Engineer: The site on this thiamine-phosphate synthase features a methionine near the end of a helix, with valines and charged residues around it. Here are the sequences.

Target: MRDRQTLRDKMGVYFVIGTQDCGFSREKTVEIVREALAGGVGTLQLRDKGSKLTSEERCELGRQLQELCREHQTLFFVNDDVDLAVRLQADGIHVGQDDMHLAEVRAMVGEAMYIGISAGTVEEAIAAKNGGADCIGVGAMFATSSKADAGEPIGPAGLREIREAVGAELPIVGIGGITLENAKQVCQAGADGVAVISAISRAESPKQAAEDLLRIVRSI

Starting minibinder: LLDIFRYQRDAMREYVREGKIPERFARPIDELFEEFRELAEENLGDEEKFGRILKLNLEFVRALFRAGGNEEEVLREVRERLRRLR

Computed backbone of the complex, before any changes:
Amino acid sequence: MRDRQTLRDKMGVYFVIGTQDCGFSREKTVEIVREALAGGVGTLQLRDKGSKLTSEERCELGRQLQELCREHQTLFFVNDDVDLAVRLQADGIHVGQDDMHLAEVRAMVGEAMYIGISAGTVEEAIAAKNGGADCIGVGAMFATSSKADAGEPIGPAGLREIREAVGAELPIVGIGGITLENAKQVCQAGADGVAVISAISRAESPKQAAEDLLRIVRSI
Amino acid sequence: LLDIFRYQRDAMREYVREGKIPERFARPIDELFEEFRELAEENLGDEEKFGRILKLNLEFVRALFRAGGNEEEVLREVRERLRRLR
Repeated sequence: MRDRQTLRDKMGVYFVIGTQDCGFSREKTVEIVREALAGGVGTLQLRDKGSKLTSEERCELGRQLQELCREHQTLFFVNDDVDLAVRLQADGIHVGQDDMHLAEVRAMVGEAMYIGISAGTVEEAIAAKNGGADCIGVGAMFATSSKADAGEPIGPAGLREIREAVGAELPIVGIGGITLENAKQVCQAGADGVAVISAISRAESPKQAAEDLLRIVRSI
Repeated sequence: LLDIFRYQRDAMREYVREGKIPERFARPIDELFEEFRELAEENLGDEEKFGRILKLNLEFVRALFRAGGNEEEVLREVRERLRRLR
């Protein structure tokens, strides 16, 4: 059964990753994830965009990452690909605003799977809450080169507005341009955690980077 | 995993009850979800075919949400594609 407290407890450090973030190497991807999970990542999202993997290869990678997540009691999310999420029986799916209605996604994935959705405005966040999303990813928080068409960052002030509009109970993870230097601001603005890609995937020690982020999140 | 087809059927029954899909399609929709469940169960050991069955099933759910008066065409197309999967 879905439980917002479990989700909130495990979204402190939320790692988003795909082979494109790891030199297009499945082996490197698995190793980076293994290190990150050992560092305390509570939720992992497989976001494999722009890769050359076939559907079957992506499913195989998904199963490998999911098994690692089970070993560390980490929640496993899939980005956009409802078929993959259902085939893997992922813990959750994350979708964008342009993909489909939340009622449609819920019908497709069933009662047990968490649904997360991106929100960049108060209007989008309220729609996500009213549509039954289990959590939202709020961003882009800060300027980032990894997402070219994000527009202006919303920052901590934008996140604070969203938190105020949706209330205290909806889990929020901040995303976009988050680093060790600015993660504290994200949590102080009302996020339950921080979602990162390169802050962990490009770190010399993904384990240490995850540990450092978790310490910051827990200090709030 | 096979419980997803029952959940989908129940979700669509609610959609019909809310008047978002004409009631005359309620039984045909239920029958198709049962056919999906049966075919999926018969193919639990064939990952590739199970994947194709699931893909069509998810397309069916999406198509029902987006039919907007074209429910009869959606049902006809899905039945034909489901038959070809057998």

How do the two meet?

Analyst: All structures and binding changes here are computed, with nothing measured at the bench. The binder uses its first and third helices. Its I4, L54, L58, V61 and F65 cover a patch that includes the target's V86, A107 and that methionine, M108. Around the edge, binder Y7 hydrogen bonds to target E111, binder E47 pairs with target R63 and R87, and binder R62 and R66 pair with target E104. This design is our reference, and only a predicted gain replaces it.

Engineer: Will L54→K let the binder engage the target more strongly?

Analyst: No, far less strongly, by the prediction. L54 rests against the target's V86 and R87, whereas the lysine variant has no reliable placement. A positive charge probably suits neither the greasy valine nor the positive arginine.

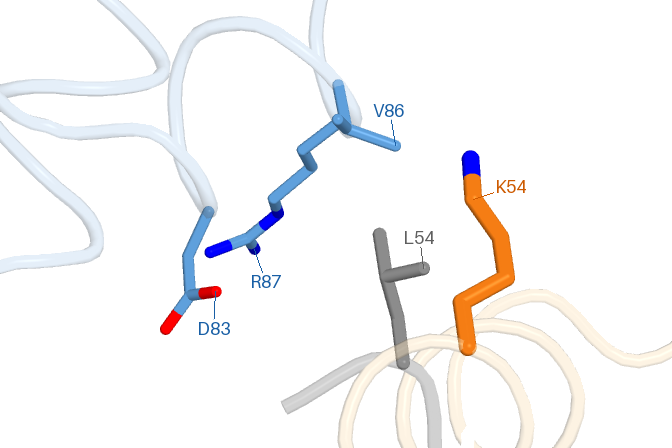
Binder edit L54→K near target D83, V86 and R87, with the old side chain gray, the new one orange and target residues blue. Throughout, dashed lines are the polar contacts of just the one model drawn; the description keeps to bonds found in a majority of the models.

Engineer: Would Y7→R, Q8→I, E47→N and F65→Y together tighten or loosen the grip?

Analyst: Loosen it greatly, the prediction says, leaving no trustworthy pose. The edits replace the tyrosine bonded to target E111, the glutamate paired with target R63 and R87, and the phenylalanine over target A103, E104 and A107. Q8 only grazes the target. The loss can't be assigned to any one edit.

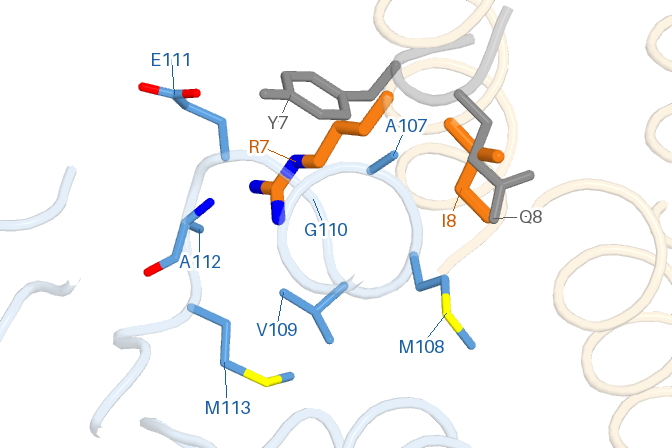
Y7→R and Q8→I, laid onto the earlier design's pose, beside target A107 through M113.

Engineer: Is L54→Y worth making?

Analyst: Probably not; binding is predicted to fall sharply. Tyrosine keeps the contact with target V86 and hydrogen bonds to the backbone of target M108, but the R87 contact goes, as does binder L1's contact with target Q89. With lysine also faring badly, I infer that this spot prefers a moderately sized, nonpolar side chain.

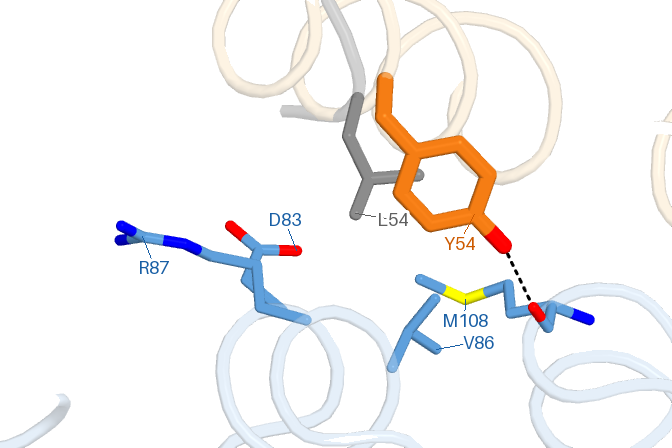
L54→Y with target D83, V86, R87 and M108.

Engineer: Does L58→F undermine what the reference does well?

Analyst: Yes, predicted binding drops. Leucine touches target V82, D83 and M108, and phenylalanine adds V86, while binder R62 gains M108. However, binder I4 loses target V109, and binder R66 loses its hydrogen bond to the target's D99 backbone. The larger ring may reach further at the cost of unsettling its neighbors.

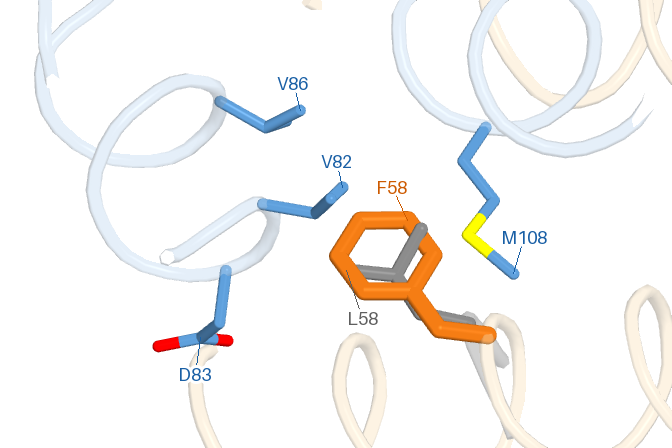
L58→F with target V82, D83, V86 and M108.

Engineer: Can you tell me whether V61→I improves or worsens binding?

Analyst: It improves predicted binding and becomes the reference. Isoleucine meets the same target residues as valine, A107 and M108, with one more carbon. Binder Q8 now hydrogen bonds to the M108 backbone and binder A11 settles against A107, though R66's bond to target D99 goes. Slightly fuller nonpolar packing seems to seat the first helix better.

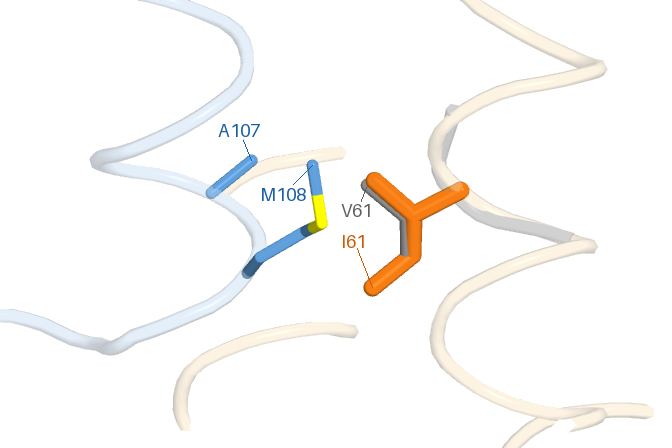
V61→I with target A107 and M108.

Engineer: Will R62→K make the binder engage more strongly?

Analyst: No, about as strongly in the model, so arginine stays. R62 forms a salt bridge with target E104 and leans on M108, while lysine only brushes E104. That bridge appears dispensable, perhaps because the positive charge remains and binder R66 also sits by E104.

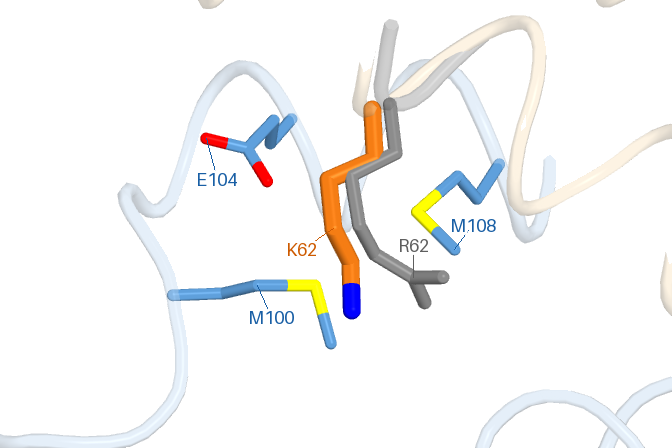
R62→K with target M100, E104 and M108.

Engineer: Would E48→K tighten or loosen the hold?

Analyst: Neither, going by the prediction, so it isn't kept. E48 has no lasting target contact, and lysine just skims target E56. Binder L1 and I4 pick up target V86, without evident benefit. Opposite charges meeting so loosely probably contribute little.

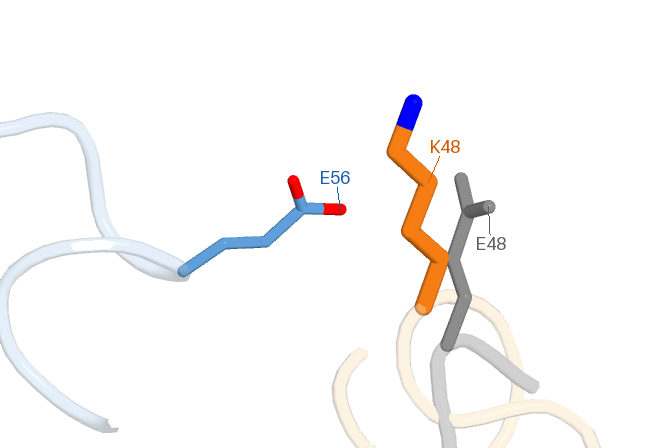
E48→K with target E56.

Engineer: What about L1→I, Q8→V, E48→N and L58→Y as a set? Worth it?

Analyst: Probably not; a steep fall in binding is predicted, with no dependable pose. Valine lacks the amide with which Q8 bonds to the target's M108 backbone, and tyrosine puts a bulky, polar-tipped ring where L58 meets V82, D83 and M108. Either could hurt, but neither is separated from the edits at L1, beside target Q89, and at E48.

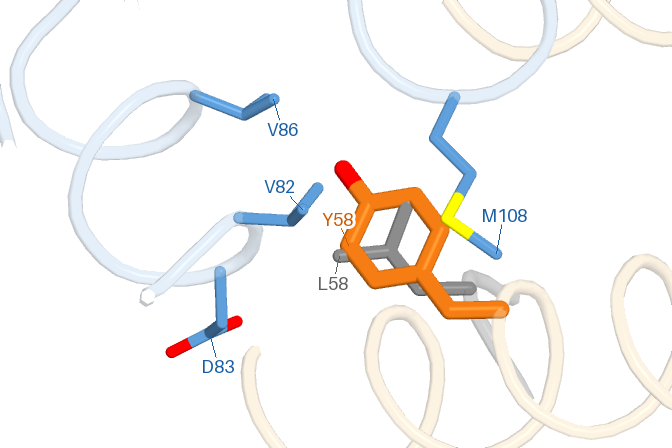
L58→Y with target V82, D83, V86 and M108.

Engineer: With I61 now in place, does L58→F undermine the reference?

Analyst: Yes, predicted binding falls again. The ring once more adds target V86 to leucine's contacts, but binder Q8 loses the M108 backbone and binder A11 loses A107. In both backgrounds the first helix gives up contacts, which suggests that phenylalanine is too bulky here.

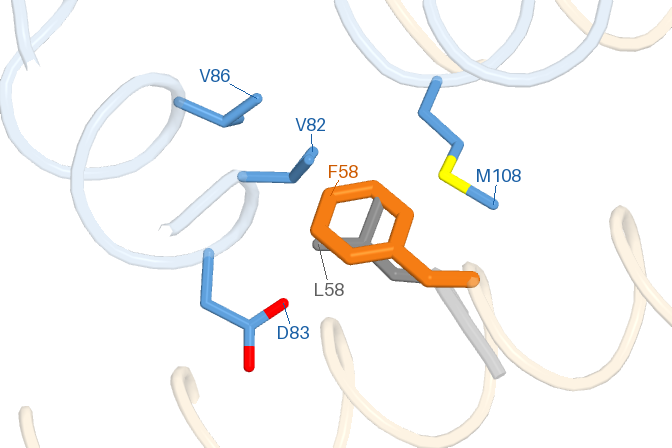
L58→F with target V82, D83, V86 and M108.

Engineer: Does I4→M improve or worsen binding?

Analyst: It worsens it in the model. Isoleucine lies against target V109, while methionine lies against V86. Binder Q8's bond to the M108 backbone disappears, and binder R62 trades target E104 for D83. The flexible, unbranched chain may brace the first helix less well.

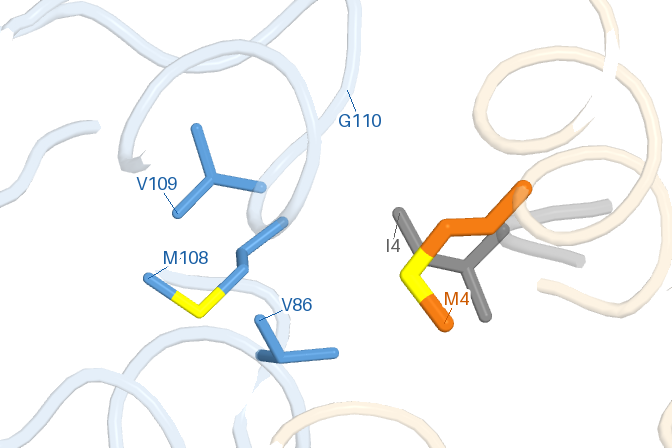
I4→M with target V86, M108, V109 and G110.

Engineer: Will I21→V, F36→I, G51→N and L82→F together make the binder engage more strongly?

Analyst: Yes, stronger binding is predicted, and all four enter the reference. G51 scarcely reaches target R87, whereas asparagine rests against it. Binder positions 21, 36 and 82 make no sustained target contact before or after, though they could affect the binder's own fold. The added contact is a plausible contributor, but the credit belongs to the group.

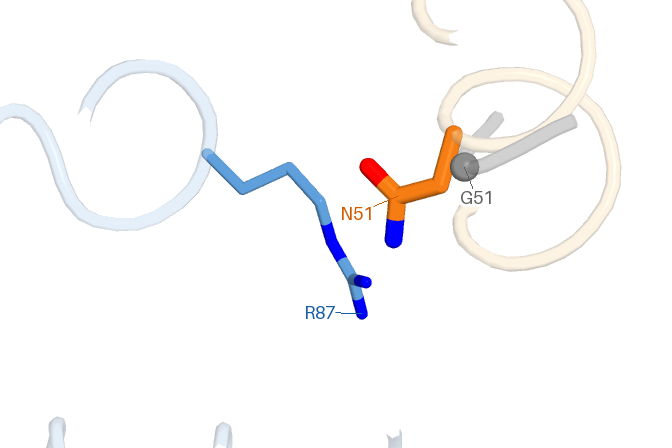
G51→N with target R87.

Engineer: Would L58→F, R62→F, F65→L and R66→Q tighten or loosen the grip?

Analyst: A much looser grip is predicted, and the binder finds no convincing position. Both arginines paired with target E104 are gone, along with R66's bond to the D99 backbone, which this reference has regained. The ring over target A103, E104 and A107 also goes, and position 58 takes the phenylalanine already disfavored alone. Their separate costs are unknown.

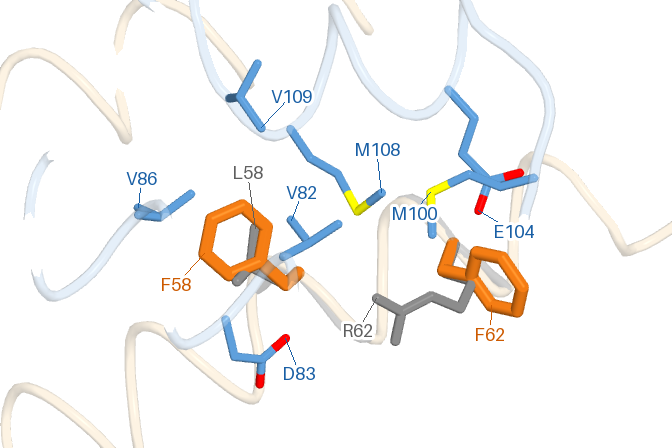
L58→F and R62→F, laid onto the earlier design's pose, near target V82, D83, V86, E104 and M108.

Engineer: Is A11→L worthwhile?

Analyst: Probably not; the predicted loss of binding is large. Alanine and leucine both touch target A107, so the contacts don't explain it. My inference is that the helices sit too close here to accommodate a bigger side chain comfortably.

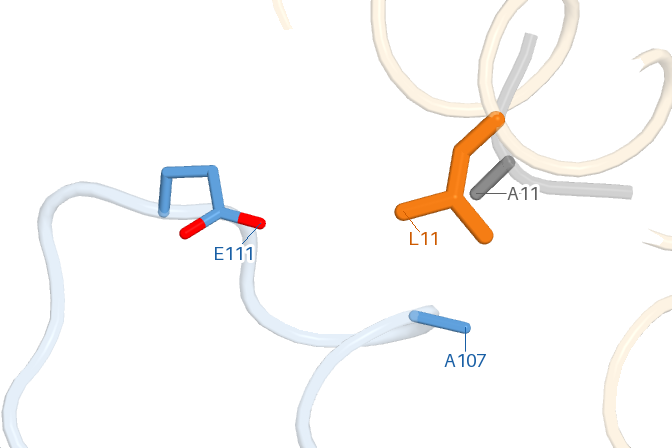
A11→L with target A107 and E111.

Engineer: Do Q8→M, N51→D, L54→A and R66→P undermine the reference?

Analyst: Yes, severely in the prediction, with no credible pose left. Methionine can't replace Q8's hydrogen bond to target M108, alanine strips away most of the side chain covering target V86 and R87, and proline removes R66's bonds to target D99 and E104 and may distort the helix. Aspartate could in principle suit target R87, but its own effect is hidden among the others.

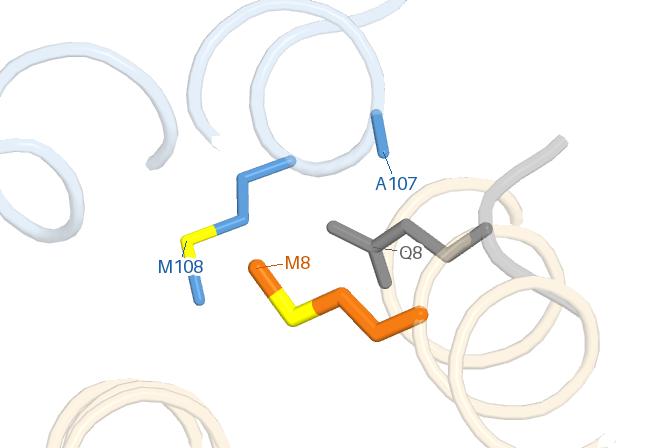
Q8→M with target A107 and M108.

Engineer: Can you say whether I4→L improves or worsens binding?

Analyst: Neither; it looks neutral in the model, and isoleucine stays. In this reference I4 touches target V86, while leucine touches V109. Taken with the methionine result, that suggests a branched nonpolar side chain matters more than which valine it meets.

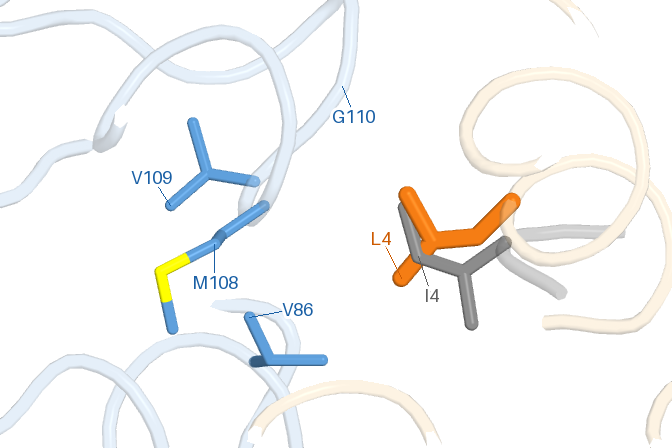
I4→L with target V86, M108, V109 and G110.

Engineer: Will L1→Q, Q8→Y, A11→S and F65→Y let the binder engage more strongly?

Analyst: No, predicted binding is far weaker. Y8 keeps the backbone bond to target M108 and also lies against that residue, as binder R62 now does. Y65 keeps phenylalanine's contacts. But Q1 loses target V86 and hardly reaches Q89, and S11 loses A107. Replacing nonpolar contacts with polar groups may be the cost, though no edit is isolated.

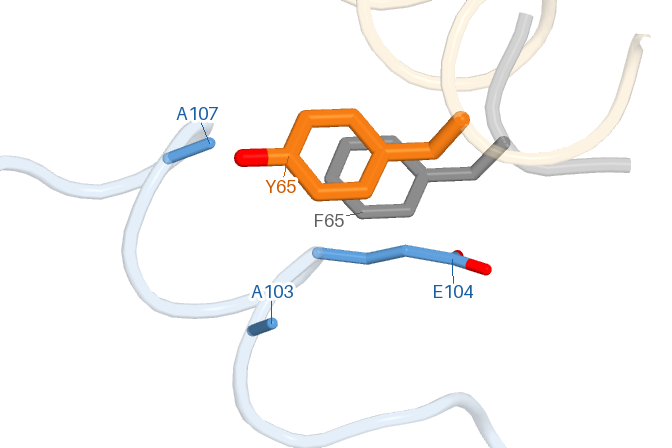
F65→Y with target A103, E104 and A107.

Engineer: Would E59→D tighten or loosen the hold?

Analyst: Tighten it, according to the prediction, so this becomes the reference. Neither glutamate nor aspartate holds a target contact. Binder R62 gains target M108 and gives up its bridge to E104, and binder F65 loses A107. The shorter acid may act indirectly through nearby R62, but the contacts don't establish why it helps.

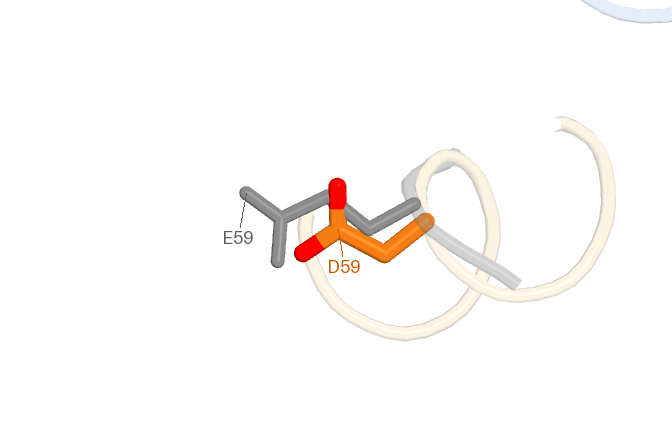
E59→D, with no target residue close enough to be drawn.

Engineer: And N51→F, is that worth having?

Analyst: Not for binding; no change is expected, so asparagine stays. Both side chains lie against target R87, while the phenylalanine variant loses binder L1's contact with target V86 and binder I4's with V109. The position seems to accept quite different side chains without rewarding extra bulk.

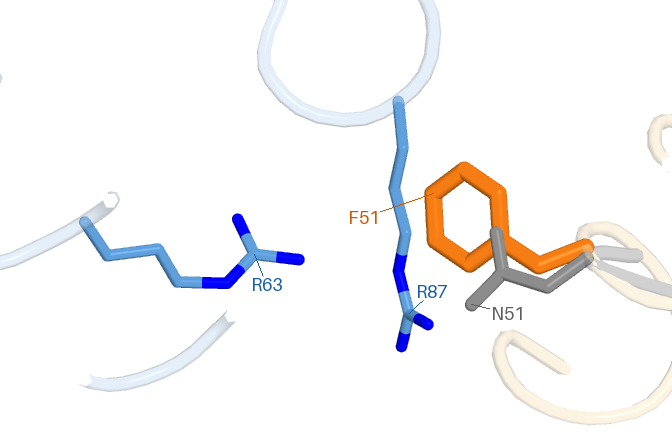
N51→F with target R63 and R87.

Engineer: Which design comes out best overall?

Analyst: The one carrying I21→V, F36→I, G51→N, E59→D, V61→I and L82→F. Its modelled interface is confident, and it is predicted to bind far better than the start.

Final sequence: LLDIFRYQRDAMREYVREGKVPERFARPIDELFEEIRELAEENLGDEEKFNRILKLNLDFIRALFRAGGNEEEVLREVRERFRRLR

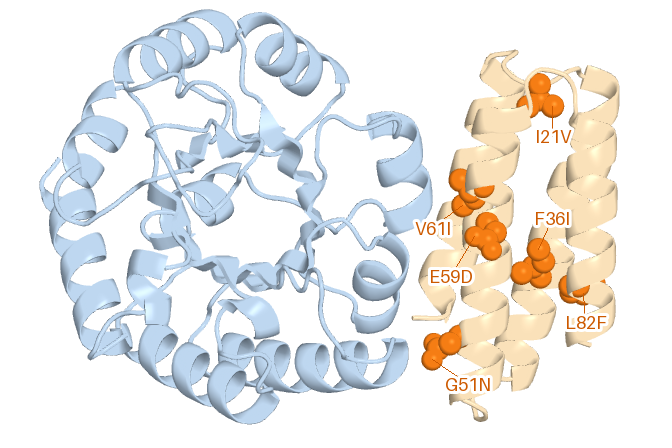
The whole final complex, with the target pale blue, the binder pale orange and side chains that differ from the start as orange spheres.

Engineer: So what does this target want from a binder?

Analyst: The predictions favor closely fitted nonpolar side chains over the target's V86, A107, M108 and V109. On the binder, that means leucine at 54 and 58, isoleucine at 61, isoleucine or leucine at 4, and a small alanine at 11. They disfavor lysine or tyrosine at 54, phenylalanine at 58, methionine at 4 and leucine at 11, even where a new contact appears.

Around that core, the favored design has binder L1 against target V86 and Q89, Y7 bonded to target E111, Q8 bonded to the target's M108 backbone, and F65 over target A103 and E104. Binder E47 pairs with target R63, R62 with target D83, and R66 with target E104. Apart from R62, these were changed only in groups, so keeping them is prudent but their individual worth is uncertain. Binder positions 48, 51 and 62 tolerate some variation, and aspartate is favored at 59. Above all, the predictions favor filling the central patch without crowding it or putting charge into it.